Side-chain changes in a minibinder for a sigma-70 region 4 protein

The site posed a problem of mixed chemistry: a binder had to cover exposed aromatic and aliphatic side chains while accommodating the lysines, arginine and acids scattered among them. This largely helical surface belonged to an RNA polymerase sigma-70 region 4 domain-containing protein from Eubacteriaceae. All structures and binding outcomes described here came from computation, not experiment.

Target sequence, possibly one domain of the protein: MTKVDSNYKKTEKALYDYKFLKGYIELRKKDLAELDYQGVSATRLSLAKSDNRKISDPVGDEFESLERIKETWGKEIKIKENVISSIDYAISLLDDGERKIVEMKYKKCIRYKDIASFLGYSERQIIRINKRIIEKVGIVLFGIE

Starting minibinder, 63 residues: MDEDRKRMLEVLKRNFPEFPEDILMTFIQYVEDQLGPDEEISDEELVRRFREFVNEVYFGYNL

Co-folded model of the target and the binder:
């Protein structure tokens, strides 16, 4: 695997990851909202501290431990939201025909053969067109090589 | 509709009922792109790859 092949595979994976990222963000935002509403129990804080190190005893620092959890989840959400924004931007730079192919393949999970049939192309042509789309998106997401 | 897709979807639904069907189908498409024209994937390998995919997106994703 060369770094060029790696960027192509990373880019295609990012297009598939999009829905998963949105789902994760929604889940984590719900967790964060519940943390604020309920006033976090020591159990959730203890589990977070245990995950953070080999051994940690959360004696008497529940408020500061809660703030670290909120900060960590907030940073994680922001990182993933930035990824989604980058993907959205990269897709916005495509023309209407290219965006339609991306929608059909990665959002609607339609196979190349069926995309080709719908659009009046050969399967080989759609694969070739999609390869160029992935290369364009990859430049936006990962830069030039 | 396709017999292979139906099989893969049923396997993933059984093992990961907490995920929406749309998410499972997205993963199935991803796997299909990686498989060669005559290559098949076992039920066990499909489940293993889904678990890894989720872990990578949820815990290892960095651009």

The binder's second helix lay along target Tyr16, Lys19 and Phe20, its third helix reached target Asp17, Leu21 and Tyr24, and its first helix approached the target loop bearing Cys109 and Arg111. Each step mutated the current lead, initially this starting design, and was compared with it.

Step 1 combined I23F and Q29D in the second helix and was predicted to bind far more weakly. Binder Ile23 had rested against target Lys19 and Phe20, while Gln29 had touched target Tyr16 and Cys109 and hydrogen-bonded to the backbone of Lys105 and Ile110. The variant could not be placed reliably, so neither mutation could be singled out.

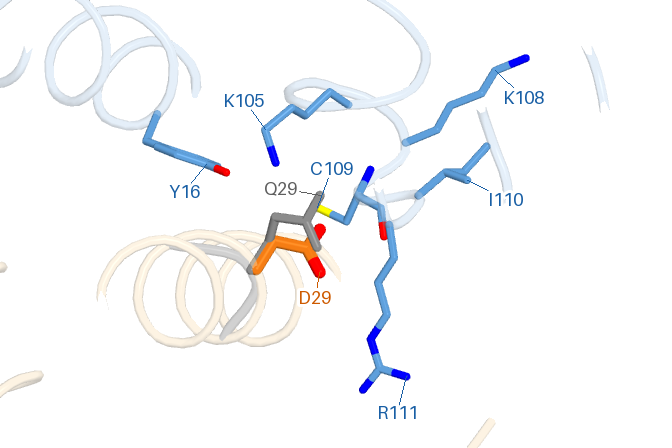
Q29D, overlaid on the earlier pose near target Tyr16, Lys105, Cys109 and Ile110, with the old side chain gray, the new one orange and target residues blue. Dashes in these pictures mark polar contacts in a single prediction; only those that persist from model to model count as bonds in the text.

In step 2, E32D was computed to be unfavorable. Both acids at this second-helix position formed a salt bridge with target Arg111, so the contacts did not explain the loss. The shorter aspartate may have reached its partner less comfortably.

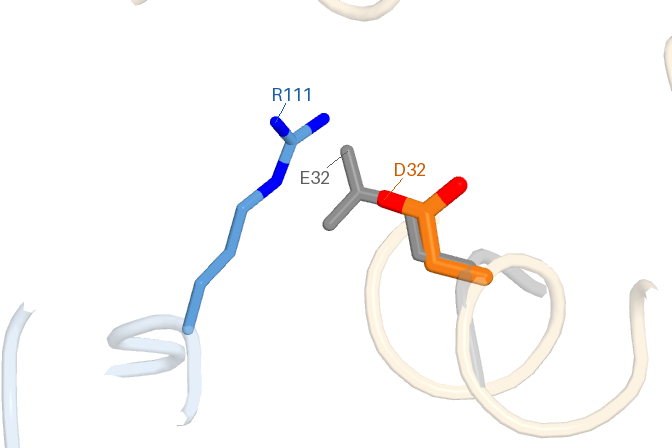
E32D beside target Arg111.

Step 3 paired E32R with V57I and was computed to be strongly unfavorable. Binder Arg32 lost the salt bridge, plausibly repelled by target Arg111. In the third helix, Ile57 kept the valine's contacts with target Asp17, Phe20 and Leu21, and a backbone hydrogen bond to target Lys80 passed from binder Tyr58 to Ile57. Charge reversal seemed the likelier cause, but was not isolated.

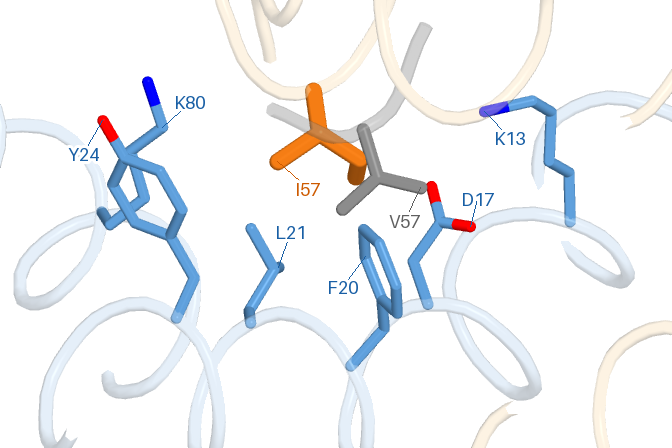
V57I among target Asp17, Phe20, Leu21 and Lys80.

Q29E and Y30K, in step 4, were predicted to bind much more weakly. The mutations introduced charges in place of binder Gln29 and of Tyr30, which had leaned on target Lys13 and Tyr16. A lysine beside target Lys13 could be repulsive, but no dependable pose emerged to check this.

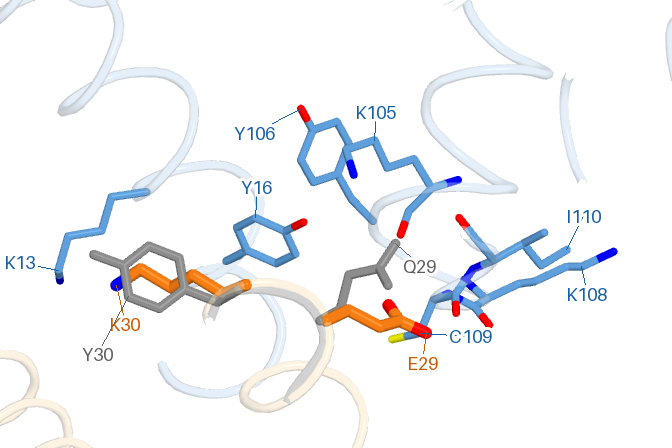
Q29E and Y30K, overlaid on the earlier pose near target Lys13, Tyr16 and Cys109.

Step 5 introduced M25L and Y30F, which together were computed to be unfavorable. Binder residue 25, in the second helix, only grazed target Cys109 in either form, and Phe30 retained the contacts with target Lys13 and Tyr16. The contacts left the decline unexplained, although the tyrosine hydroxyl may have suited these polar neighbors.

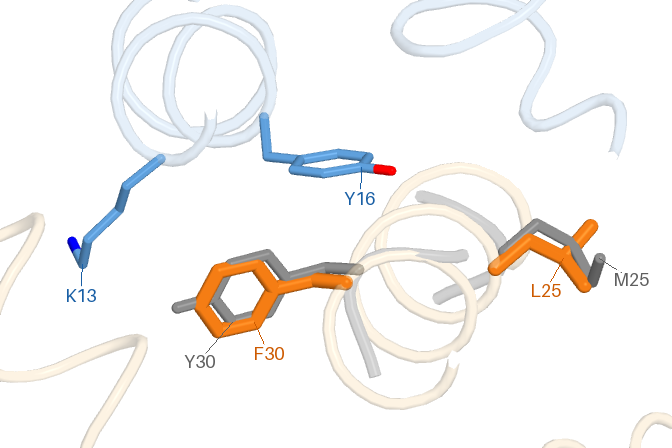
Y30F and M25L, with target Lys13 and Tyr16.

With Q29A and F53Y, step 6 was predicted to bind more tightly and became the current lead. Binder Ala29 gave up the glutamine's hydrogen bonds but stayed against target Tyr16 and Cys109. In the third helix, Tyr53 preserved the phenylalanine's contacts with target Lys13 and Phe20 and added a hydrogen bond to Asp17, a natural partner for its hydroxyl. Around target Phe20, binder Phe19, Val54 and Tyr58 replaced Thr26 and Phe50. Either mutation could have contributed.

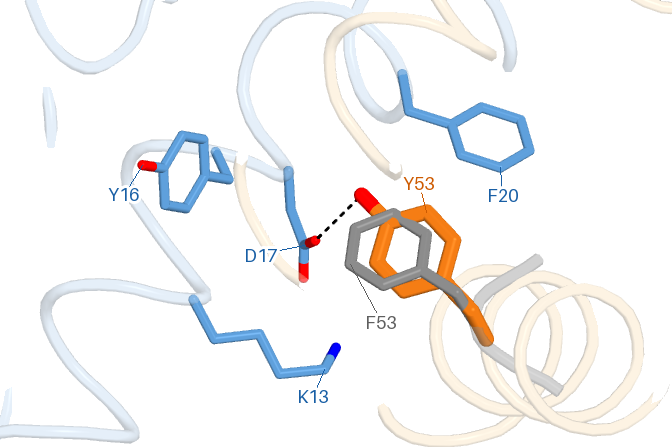
F53Y beside target Lys13, Asp17 and Phe20.

Step 7, R5S with E32R, was computed to be highly unfavorable. Binder Arg5, in the first helix, had lain against target Arg111 despite their like charges and had hydrogen-bonded to the Cys109 backbone. Neither Ser5 nor Arg32 held a lasting contact, suggesting a weakened grip on this target loop.

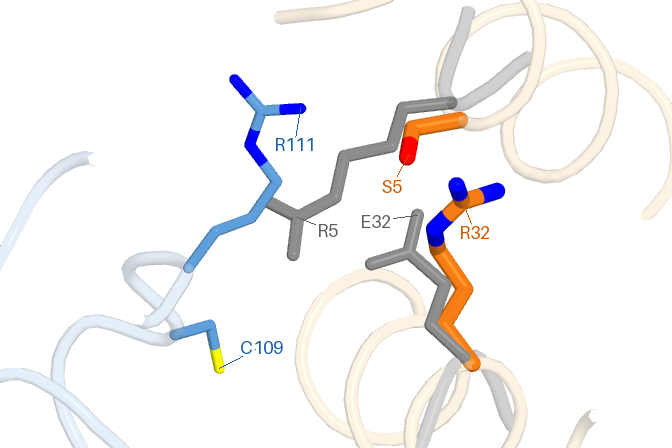
R5S and E32R near target Cys109 and Arg111.

Y53K and L63D left predicted binding essentially unchanged in step 8 and were not retained. Binder Lys53 still touched target Phe20 and exchanged the hydrogen bond to Asp17 for a salt bridge, perhaps offset by its closeness to target Lys13. The terminal Leu63 had only brushed target Ile79, and Asp63 found no regular partner.

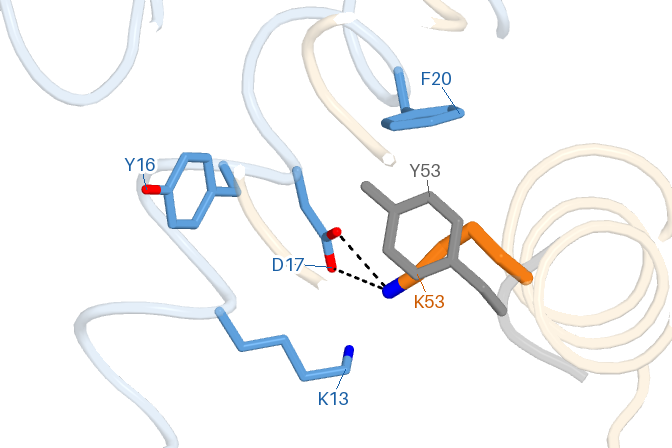
Y53K among target Lys13, Asp17 and Phe20.

Step 9 made N55H and E56N in the third helix, a pair computed to be favorable and carried forward. Binder residue 55 made no sustained contact before or after. Asn56 only skimmed target Lys13, with which the glutamate had formed a salt bridge, and binder Val57 traded target Leu21 for Tyr24. These changes offered no clear reason for the gain.

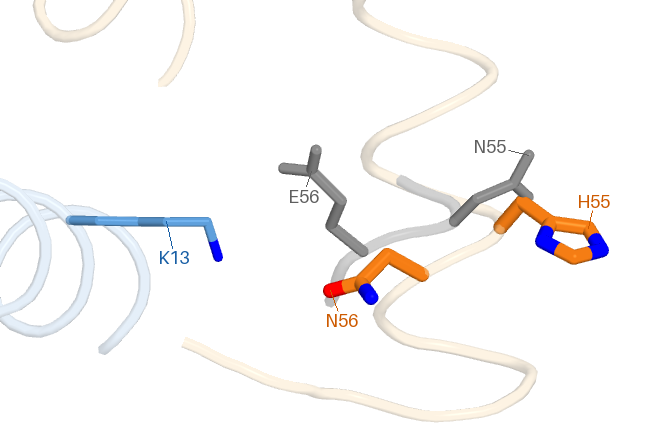
E56N and N55H near target Lys13.

In step 10, T26Y was predicted to bind far more weakly. Binder Thr26, in the second helix, had touched target Tyr16 and hydrogen-bonded to Lys19. The tyrosine touched both and extended to target Lys107 and Cys109, but lost the hydrogen bond. Its wider reach apparently did not make up for that loss or for possible crowding.

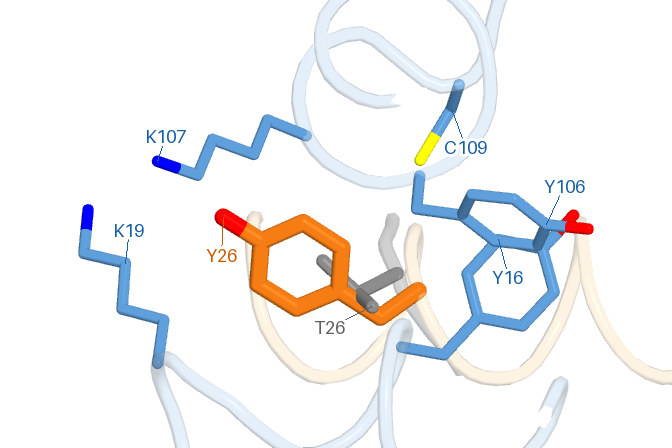
T26Y among target Tyr16, Lys19, Lys107 and Cys109.

V57E and N62D, in step 11, were computed to be unfavorable. Binder Val57 had contacted target Phe20 and Tyr24, with a backbone hydrogen bond to Lys80, whereas Glu57 was only marginally in contact with Tyr24 and Lys80. Residue 62, in the binder's tail, remained peripheral, moving from target Lys13 toward Lys10. The pose shifted, possibly because a carboxylate suited the aromatic patch poorly.

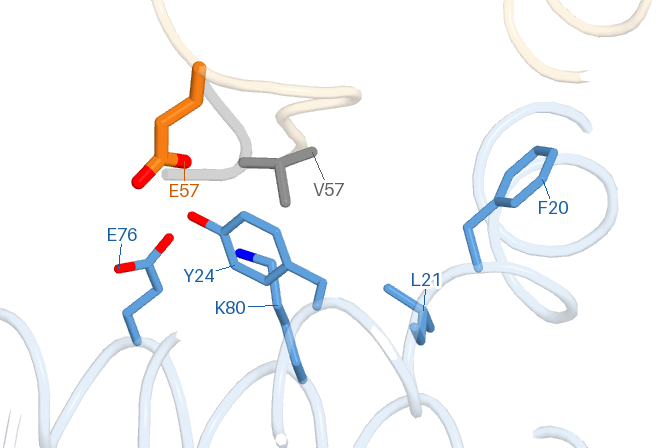
V57E near target Phe20, Tyr24 and Lys80.

Step 12, A29Y with V57D, was predicted to bind much more weakly. Binder Tyr29 met target Tyr16 and Cys109 as the alanine had, but Asp57 disengaged. The pose shifted, and binder Arg5 lost its hydrogen bond to target Cys109. Bulk at position 29, charge at 57, or both may have been responsible.

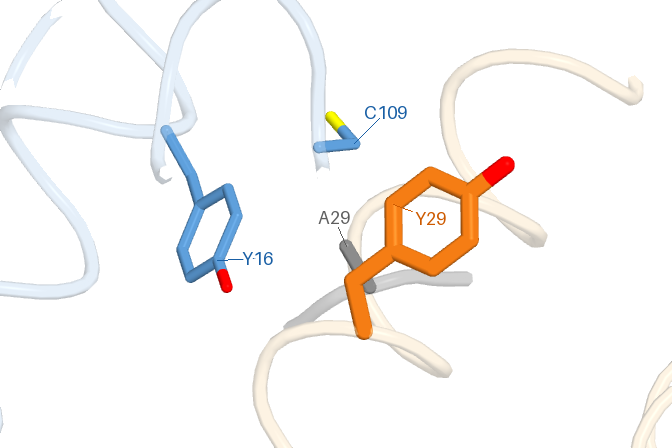
A29Y beside target Tyr16 and Cys109.

In step 13, I23L was predicted to bind more tightly and became the current lead. Leucine touched target Lys19 and Phe20 as isoleucine had. Binder Thr26 and Phe50 regained target Phe20 and Tyr53 regained target Lys13, while Val57 lost target Phe20, Tyr24 and Lys80. Moving the side-chain branch outward may have let the helices settle better around Phe20.

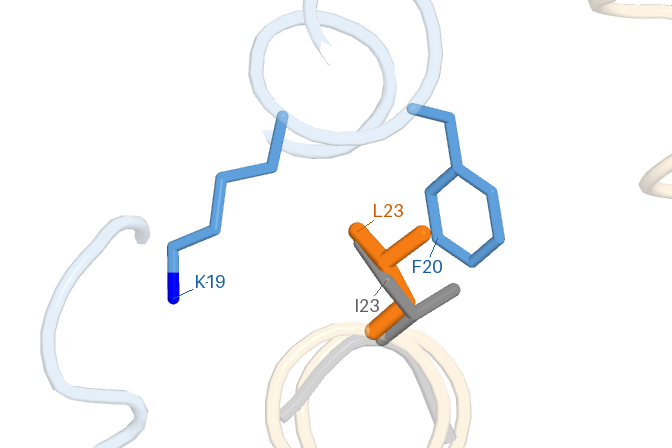
I23L against target Lys19 and Phe20.

Step 14, K6R with E10A, was computed to be neutral and was set aside. Neither first-helix position engaged the target consistently, before or after mutation.

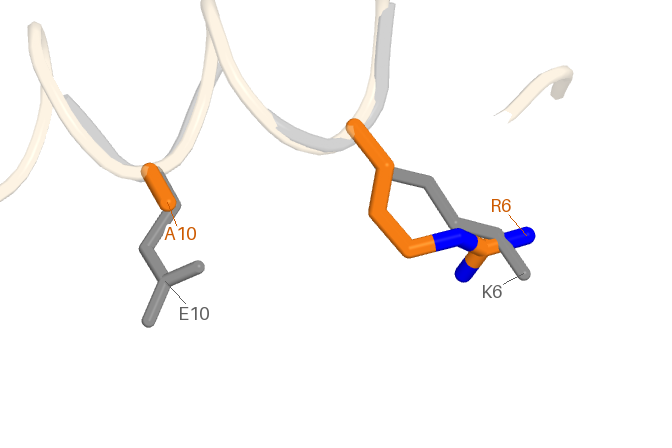
K6R and E10A, with no target residue near enough to draw.

D22E and L23W were computed to be unfavorable in step 15. Binder Glu22 kept the aspartate's salt bridge to target Lys19, and Trp23 added target Gly23 to the leucine's contacts. Binder Tyr58 lost target Phe20 as Val57 moved onto it. The large indole may have disturbed this packing, though the longer acid could not be excluded.

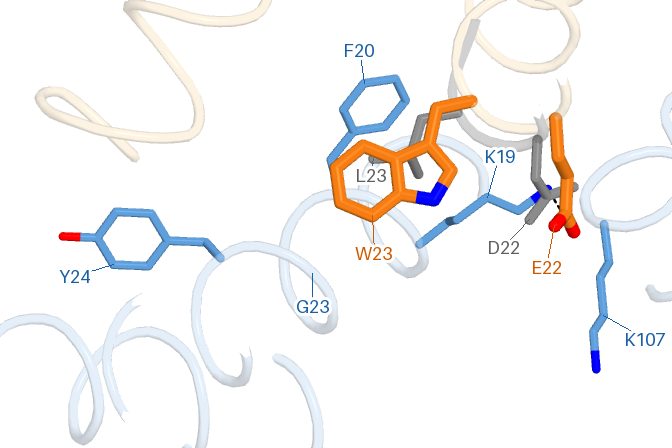
L23W and D22E near target Lys19, Phe20 and Gly23.

In step 16, E3P and K6R made no appreciable difference to predicted binding and were not kept. Old and new residues alike, all in the binder's first helix, lacked persistent target contacts.

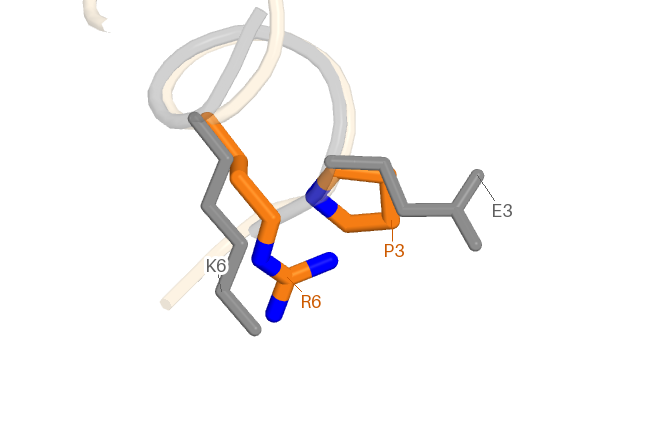
E3P and K6R, with no target residue close enough to show.

The best design was that of step 13, carrying I23L, Q29A, F53Y, N55H and E56N. It was predicted to bind far more tightly than the start, with a confidently modelled interface in which binder Asn56 hydrogen-bonded to target Lys13.

Final sequence: MDEDRKRMLEVLKRNFPEFPEDLLMTFIAYVEDQLGPDEEISDEELVRRFREYVHNVYFGYNL

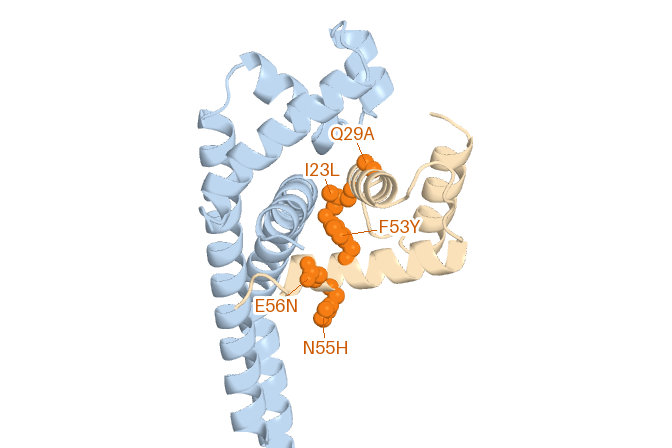
The final complex, with the target pale blue, the binder pale orange and side chains that differ from the start as orange spheres.

Overall, the predictions favored a hydrophobic surround for target Phe20, supplied by binder Phe19, Leu23, Phe50, Tyr53 and Tyr58, with Val57 and Tyr61 covering target Leu21. Near target Tyr16 they favored a small, polar Thr26, along with Ala29 and Tyr30. Position 53 offered a hydrogen-bond donor to target Asp17, and lysine was tolerated there in one paired change. Charge matching completed the interface: binder Asp22 met target Lys19, Asp33 met Lys105, and Asp2 and Glu32 met Arg111, while binder Arg5 held the Cys109 backbone. Of these acids, only Glu32 was tested alone.

The clearest changes to avoid were tyrosine at binder position 26 and aspartate at 32. On evidence from paired mutations only, the predictions also disfavored arginine at 32, serine at 5, aromatics at 23, acids or tyrosine at 29, lysine or phenylalanine at 30, and acids at 57.